Mutating a nanobody against a bacterial nucleotidyltransferase domain

A lone tryptophan sits in a loop near the C-terminus of the target, a bacterial nucleotidyltransferase domain-containing protein. It belongs to the site addressed here by a nanobody, the binder. Every structure and change in binding described below is a prediction, not a measurement.

Target sequence: MAATLTRDVEEVRRIVLDALRGQAARVFLFGSYARGEARPTSDIDVAILPVAPLTRGTLSLLRERLEESSVASEVDLVDLSDADEALRARVFQEGIEWSASGSV

Starting binder: QVQLVESGGGLVRPGGSLRLSCAASGSIESFNAMGWYRQAPGKQRELVARINSIGGTLYADSVKGRFTISRDNAKNAVYLQMNSLKPEDTAVYYCNAIYTGGYYTEYWGQGTQVTVSS

Predicted starting complex, target first:
Amino acid sequence: MAATLTRDVEEVRRIVLDALRGQAARVFLFGSYARGEARPTSDIDVAILPVAPLTRGTLSLLRERLEESSVASEVDLVDLSDADEALRARVFQEGIEWSASGSV
Amino acid sequence: QVQLVESGGGLVRPGGSLRLSCAASGSIESFNAMGWYRQAPGKQRELVARINSIGGTLYADSVKGRFTISRDNAKNAVYLQMNSLKPEDTAVYYCNAIYTGGYYTEYWGQGTQVTVSS
Repeated sequence: MAATLTRDVEEVRRIVLDALRGQAARVFLFGSYARGEARPTSDIDVAILPVAPLTRGTLSLLRERLEESSVASEVDLVDLSDADEALRARVFQEGIEWSASGSV
Repeated sequence: QVQLVESGGGLVRPGGSLRLSCAASGSIESFNAMGWYRQAPGKQRELVARINSIGGTLYADSVKGRFTISRDNAKNAVYLQMNSLKPEDTAVYYCNAIYTGGYYTEYWGQGTQVTVSS
């Protein structure tokens, strides 16, 4: 059987990858959604690993787009270049990378 | 057009070992994560173990220290070494793979029965 994550997670994925188009970055879903433990009120946790410096304002504009979207769940964006060791380790252990080549 | 083919299930006595294998075939060359779920009669399917594309691993608390997940990227395969098996490990074990190169999609194998009984 095949399963698709909630519409919210797919919509978040689409918004994030679109906003990072043309920038050298890797993106990971982590937290309860990545662990298969999400509840209706769970945050959607997204980690961004810049491979090169992001264009100034990219993350703030991305946060604005997510807040203005139809996504009901709160989305937490984390920049791994600024993250502490514990957070990096958590994303390493449980993160599911979002591929940049997909589009709908 | 993705198939996950499981093998290695069977009947074993408590304390025994089994090794599950799952190989992916089809058009997808690599997955963002691969792993194993299990479902016992009358219970919900639960995650047993997962390995992601960067080598991170997750385990259910009930199997930590007894089960080990690994993958072979060249063969597009994932393995579950199950040691010190207990009757409560009895379930159908399903291979699972996650691909995010298009829509976020999960693929599932047909399941293989593991029975731990005296």

Numbering runs sequentially along each chain, not by an antibody scheme. Each step mutates the current lead, the best binder so far, mostly in its recognition loops, the CDRs.

Step 1 is G56R/Y103E. Gly56 in CDR2 grazes target Phe92 and Gln93, while Tyr103 in CDR3 rests against target Glu10. As a result of the pair, much predicted affinity is lost. No reliable pose emerges, so neither mutation can be singled out.

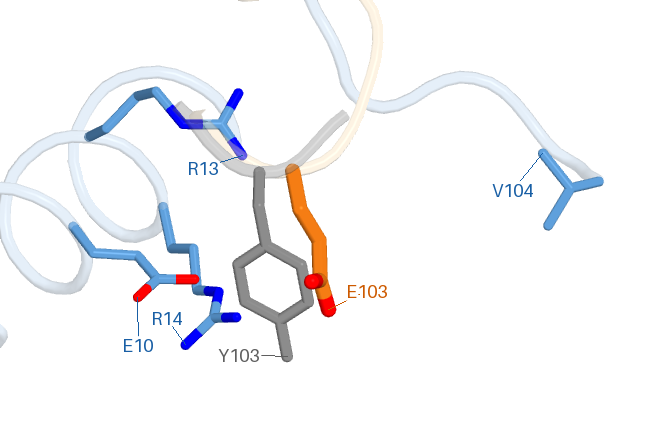
Y103E near target Glu10, Arg13 and Arg14, with the old side chain gray, the new one orange and target residues blue. These views use one predicted model apiece and draw its polar contacts as dashes; the text goes by what most predictions agree on, which may be fewer bonds.

Step 2, G56R/T105Y, changes the same glycine along with CDR3's Thr105, which brushes target Ala3. The predicted verdict is a far worse binder, again without a dependable pose. Both steps share Arg56, which may fit poorly in this background.

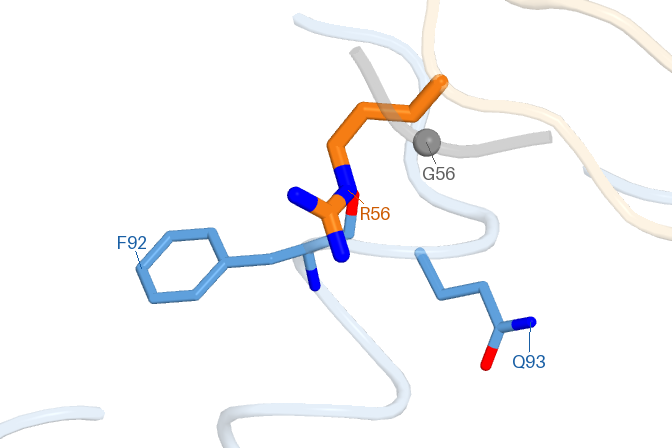
G56R beside target Phe92 and Gln93.

Step 3 is L58T/G101D. Leu58 in CDR2 lies against target Arg35 and Glu94, and Gly101 in CDR3 skims target Arg13 and the C-terminal tail. Should the binder carry both mutations, its affinity is expected to fall steeply. The modelled complex is too uncertain to show why.

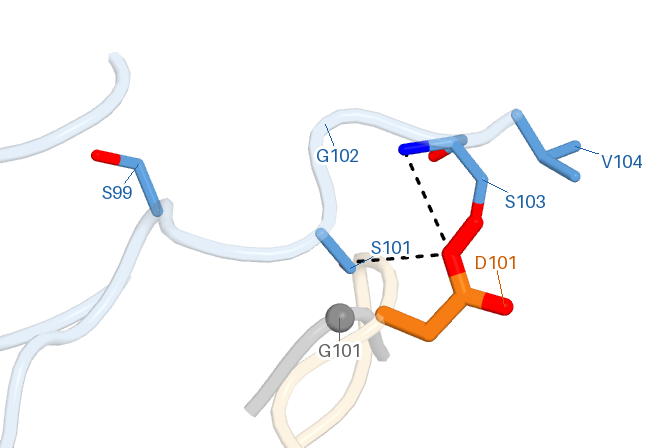
G101D beside the target's tail, Ser99 to Val104.

Step 4, I98Y/G101E, alters that glycine and CDR3's Ile98, which contacts target Ile96. Once mutated, the binder is predicted to bind far more loosely, with no clear placement. Position 101 may tolerate acidic side chains poorly, though neither is tested alone.

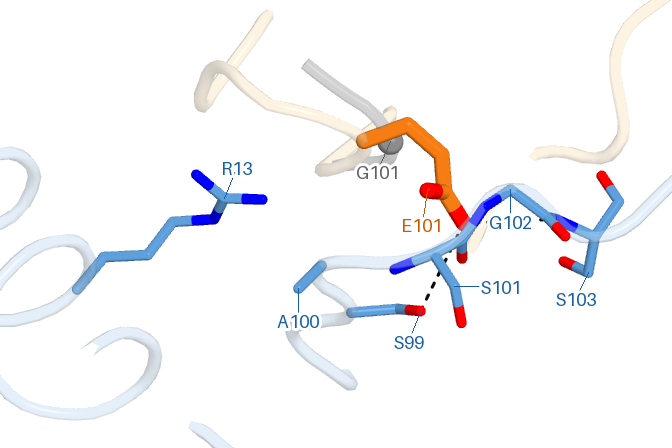
G101E near target Arg13 and Ser99 to Ser103.

Step 5 is R50K/L58I. Arg50 in CDR2 hydrogen-bonds to the backbone of target Ala34, next to Leu58's contact with target Arg35. The computed complex is much looser than with the current lead, and its geometry is unresolved. Even conservative swaps alter reach and shape, which may matter here.

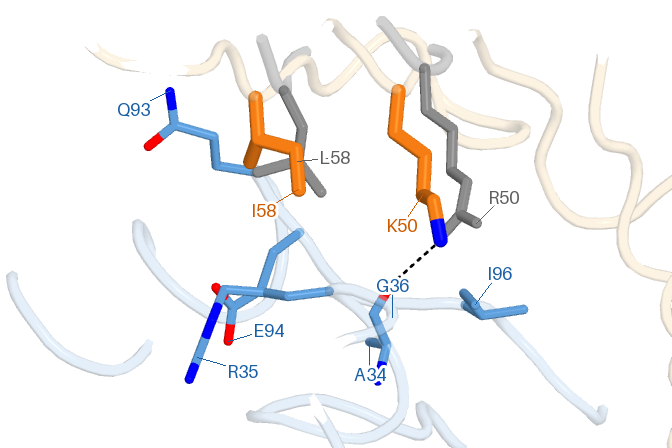
R50K and L58I among target Ala34, Arg35, Gln93 and Glu94.

Step 6, L58R, changes only the leucine lying against target Arg35 and Glu94. Carrying it, the binder is predicted to attach far less firmly. No trustworthy pose results, but a long cation plausibly sits badly beside target Arg35.

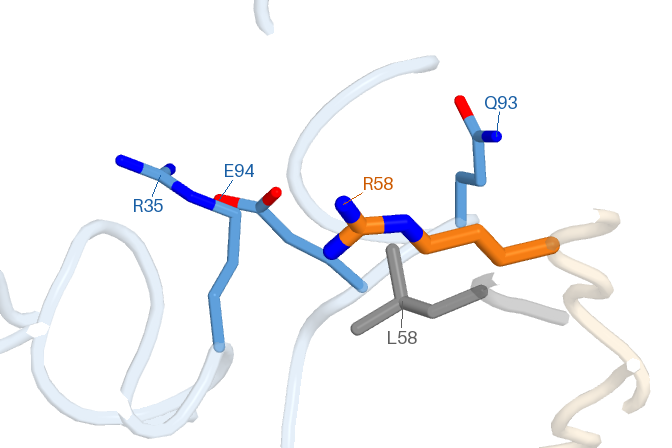
L58R beside target Arg35, Gln93 and Glu94.

Step 7 is Y103E/E106V, in CDR3. Tyr103 leans on target Glu10, and Glu106 pairs backbone to backbone with target Ala3. As a result of these mutations, predicted affinity is gained, and the variant becomes the current lead. The binder shifts: Glu103 meets target Thr6 and Arg7, despite the like charge of nearby Glu10, while Val106 bonds to the backbone of target Thr4 and nestles against Thr4 and Gly36. Binder Asn32 and Ala33 settle onto target Ile96, though hydrogen bonds to target Glu97 and Gln93 disappear. Valine's preference for extended backbones may help, but the credit belongs to the pair.

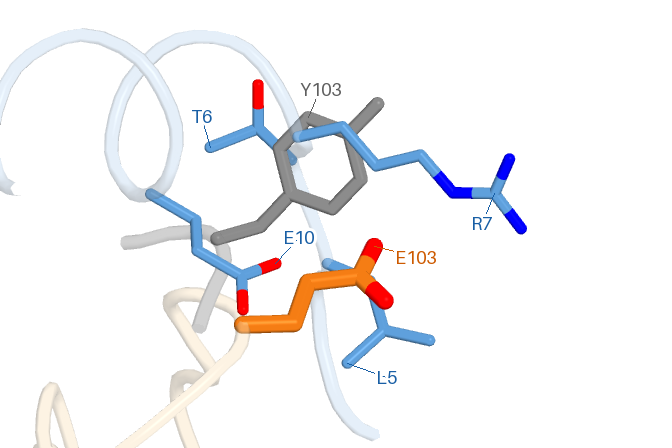
Y103E near target Thr6, Arg7 and Glu10, with the old binder laid onto the new pose.

Step 8 is Y104R. This CDR3 tyrosine now contacts target Thr6, Val9 and Tyr33, hydrogen-bonding to the backbones of Thr6 and Tyr33. The prediction reads as a much worse binder, with no settled pose. Arginine probably substitutes poorly for a ring on this partly hydrophobic patch.

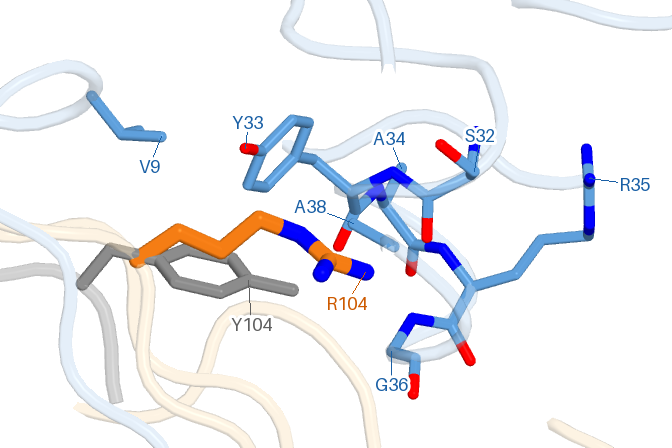
Y104R laid onto the earlier pose, near target Val9, Ser32 and Tyr33.

Step 9 is L58Y/G102L. Leu58 now rests on target Gln93, and Gly102 in CDR3 grazes target Glu10. Should the binder carry both, its modelled affinity falls. Neither larger side chain makes more than glancing contact. CDR3 gains hydrogen bonds to target Glu10 but loses Tyr104's backbone pairing with target Thr6, perhaps a poor trade.

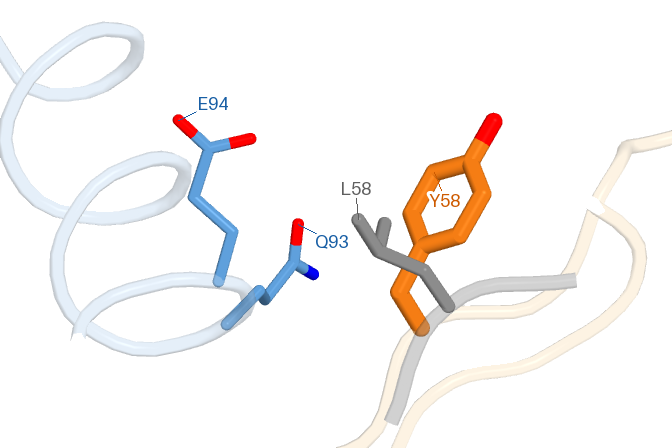
L58Y beside target Gln93 and Glu94.

Step 10, R50K/Y104I, replaces the arginine touching target Ala34 and Arg35 and the tyrosine on target Val9 and Tyr33. Once both are in place, predicted binding is far looser. No credible pose remains, and either lost side chain could be responsible.

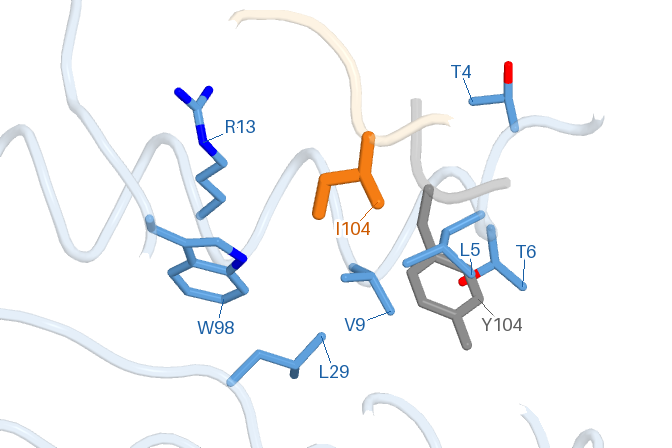
Y104I near target Thr6, Val9, Leu29 and Trp98.

Step 11 is I54F/V106Q. Ile54 in CDR2 contacts target Phe92, and Val106 holds target Thr4 and Gly36. The modelled complex is much looser than with the current lead. Phe54 additionally reaches target Arg26 and Phe28, but the binder shifts and Gln106 finds no stable partner. Extra contact in CDR2 apparently cannot offset the losses in CDR3.

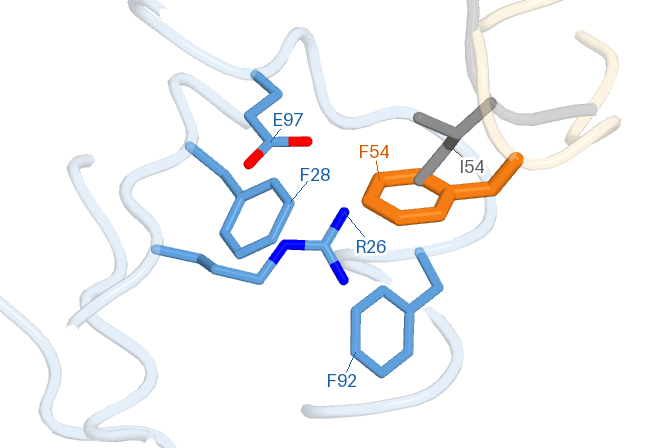
I54F among target Arg26, Phe28, Phe92 and Glu97.

Step 12, R50K/I98A, pairs the same arginine swap with trimming Ile98, which now spans target Ala34, Arg35, Gly36 and Ile96. Carrying both, the binder is expected to attach much less firmly. Its placement is uncertain. Alanine may leave a cavity, but the lysine confounds that reading.

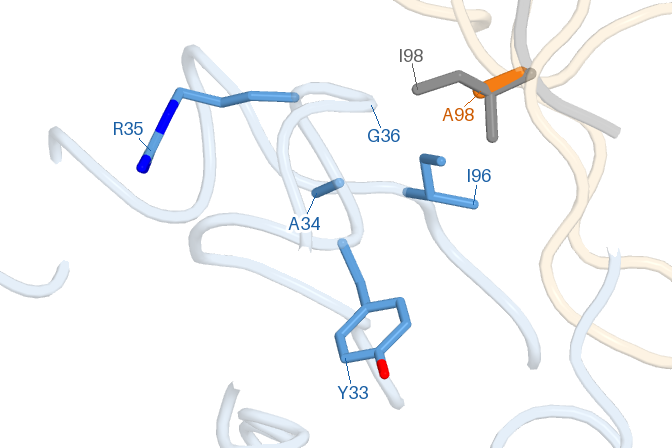
I98A laid onto the earlier pose, near target Tyr33 to Gly36 and Ile96.

Step 13 applies L58T alone to the leucine on target Gln93. As a result, predicted affinity is gained, and Thr58 joins the current lead. It only brushes target Gln93 and Glu94, but salt bridges appear from binder Arg50 to target Glu37 and from binder Glu103 to target Arg7, while contacts with target Thr6 recede. A smaller residue may let the interface resettle. Step 3 used the same mutation with a partner and in another background, so context appears to matter.

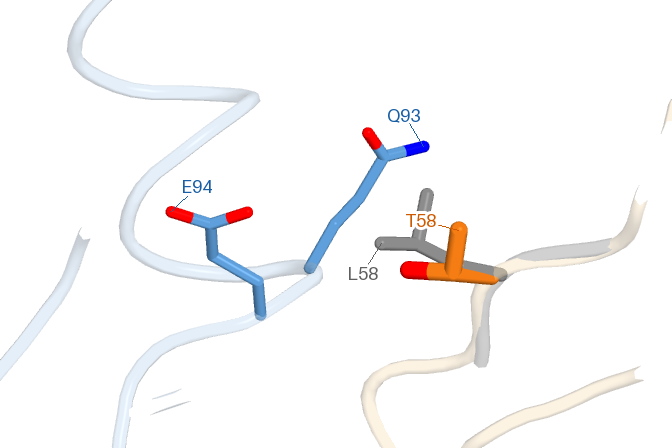
L58T beside target Gln93 and Glu94.

Step 14 is R50Q. Besides its bridge to target Glu37, Arg50 now lies along target Arg35 and bonds to its backbone. The computed verdict is a far worse binder. Gln50 bonds to the backbone of target Ala34, but the bridge is gone, as is backbone pairing with target Met1 and Ala3. Since every lysine variant also fares badly, arginine's reach and forked tip may matter beyond its charge.

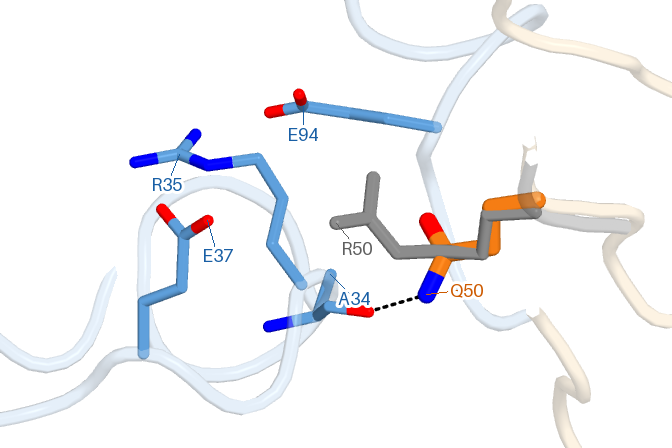
R50Q near target Ala34, Arg35 and Glu37.

Step 15, R50Q/G102R, also replaces the glycine skimming target Glu10. Should the binder carry this pair, its predicted affinity drops sharply. Gln50 behaves as before, Arg102 hardly engages target Glu10, and Glu103 loses target Arg7. The added arginine evidently does not compensate for the one removed.

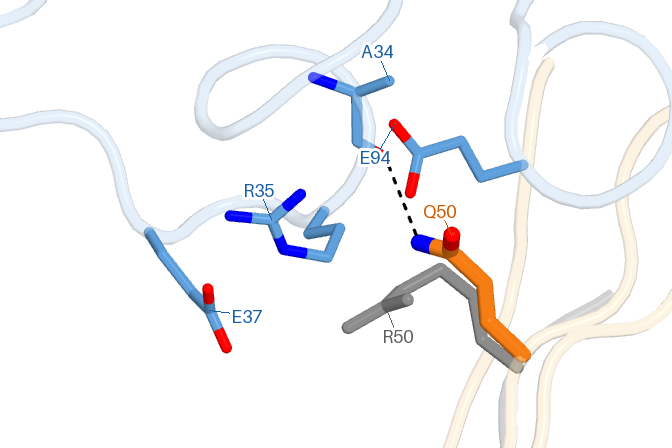
R50Q with target Ala34, Arg35, Glu37 and Glu94.

Step 16 is G56M/Y104T. Gly56 still grazes target Phe92 and Gln93, and Tyr104 covers target Val9 and Tyr33. Once both change, the binder is predicted to hold far more loosely and has no convincing pose. This fits a need for the tyrosine ring, although methionine may contribute.

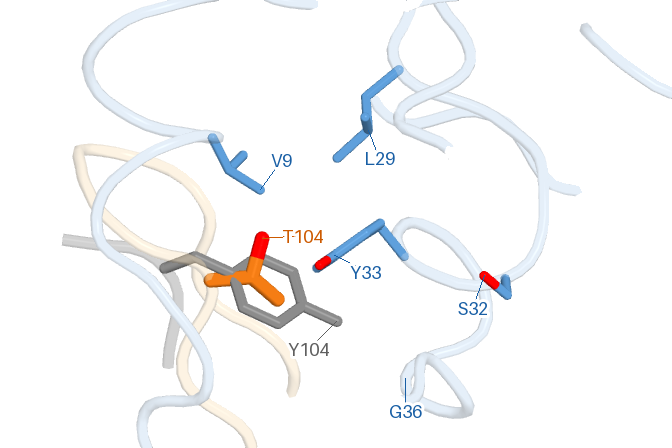
Y104T laid onto the earlier pose, near target Val9, Leu29 and Tyr33.

Step 17 is G102A/E103M. Gly102 sits by target Glu10, while Glu103 touches target Thr4 and bridges to Arg7. The predicted complex is looser than with the current lead. Ala102 adds no real contact, and Met103 only rests against target Arg7. The cost could lie in lost flexibility at 102 or lost polarity at 103.

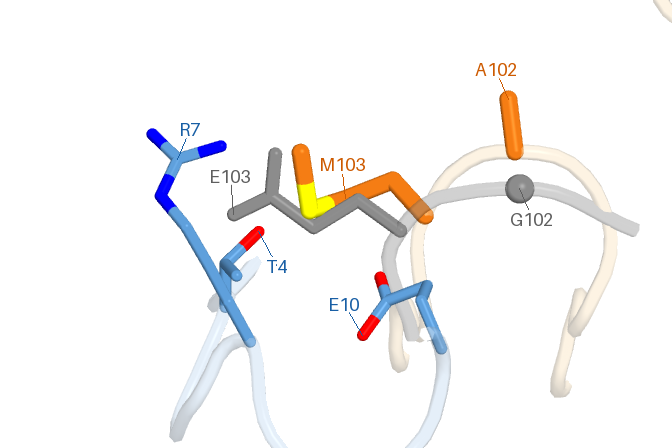
G102A and E103M near target Thr4, Arg7 and Glu10.

Step 18 is N32D/G56R. Asn32 in CDR1 contacts target Ile96, and Gly56 scarcely reaches target Phe92 and Gln93. Carrying both mutations, the binder is expected to attach more firmly, and it becomes the current lead. Asp32 stays on target Ile96, and Arg56 lies across target Phe92 and Gln93. Binder Ser53 gains a hydrogen bond to the backbone of target Glu97, and Thr58 gains one to target Gln93. Arginine may now suit the shifted pose, unlike in steps 1 and 2, but its effect cannot be separated from the aspartate's.

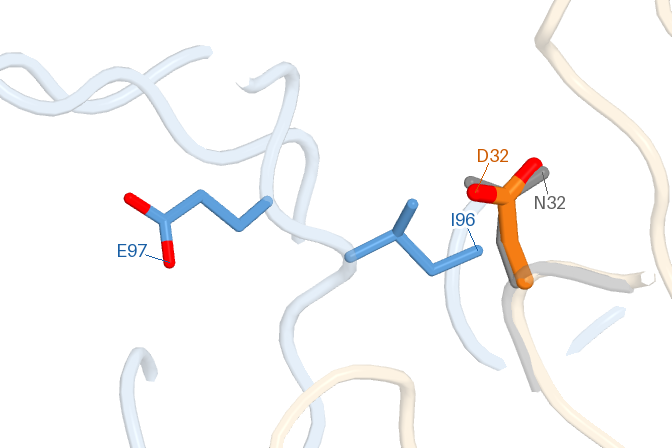
N32D beside target Ile96 and Glu97.

Step 19, E103R, reverses the charge of the residue touching target Thr4 and bridging to Arg7. As a result, predicted affinity is about unchanged, and the current lead stays. Arg103 keeps both contacts despite facing a like charge, suggesting that packing matters more here than the salt bridge.

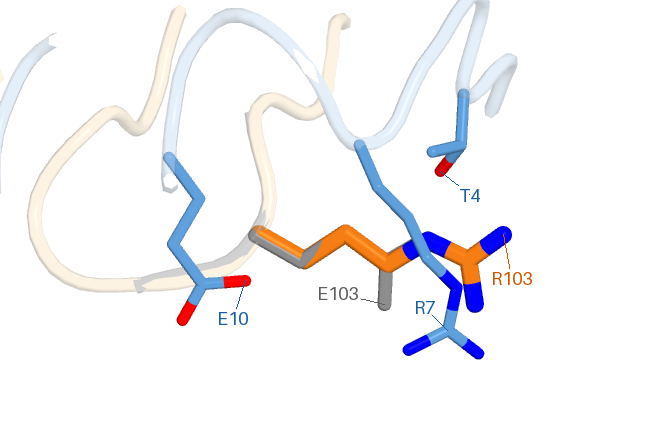
E103R near target Thr4, Arg7 and Glu10.

The best design carries N32D/G56R/L58T/Y103E/E106V and is predicted to bind far better than the start, with a confidently modelled interface.

Final binder: QVQLVESGGGLVRPGGSLRLSCAASGSIESFDAMGWYRQAPGKQRELVARINSIGRTTYADSVKGRFTISRDNAKNAVYLQMNSLKPEDTAVYYCNAIYTGGEYTVYWGQGTQVTVSS

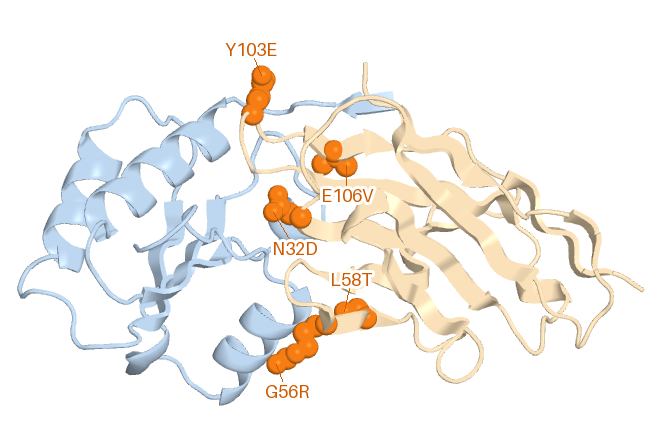
The final complex, with the target pale blue, the binder pale orange and the side chains that differ from the start as orange spheres.

The predictions favor a binder with arginine at 50, reaching target Arg35 and Glu37, and tyrosine at 104, covering target Val9 and Tyr33. Single mutations support both, as they do a small threonine at 58. Paired mutations point more tentatively to hydrophobic Ile98 between target Gly36 and Ile96, Val106 pairing with the target's N-terminal strand, and Asp32 with Arg56 along target Phe92 to Ile96 once the other gains are in place. Position 103 accepts a long polar side chain of either charge.

They disfavor shortening Arg50, removing the ring at 104 and adding bulk at 58. Binder glycines 101 and 102 also seem best left alone, although neither is mutated in isolation.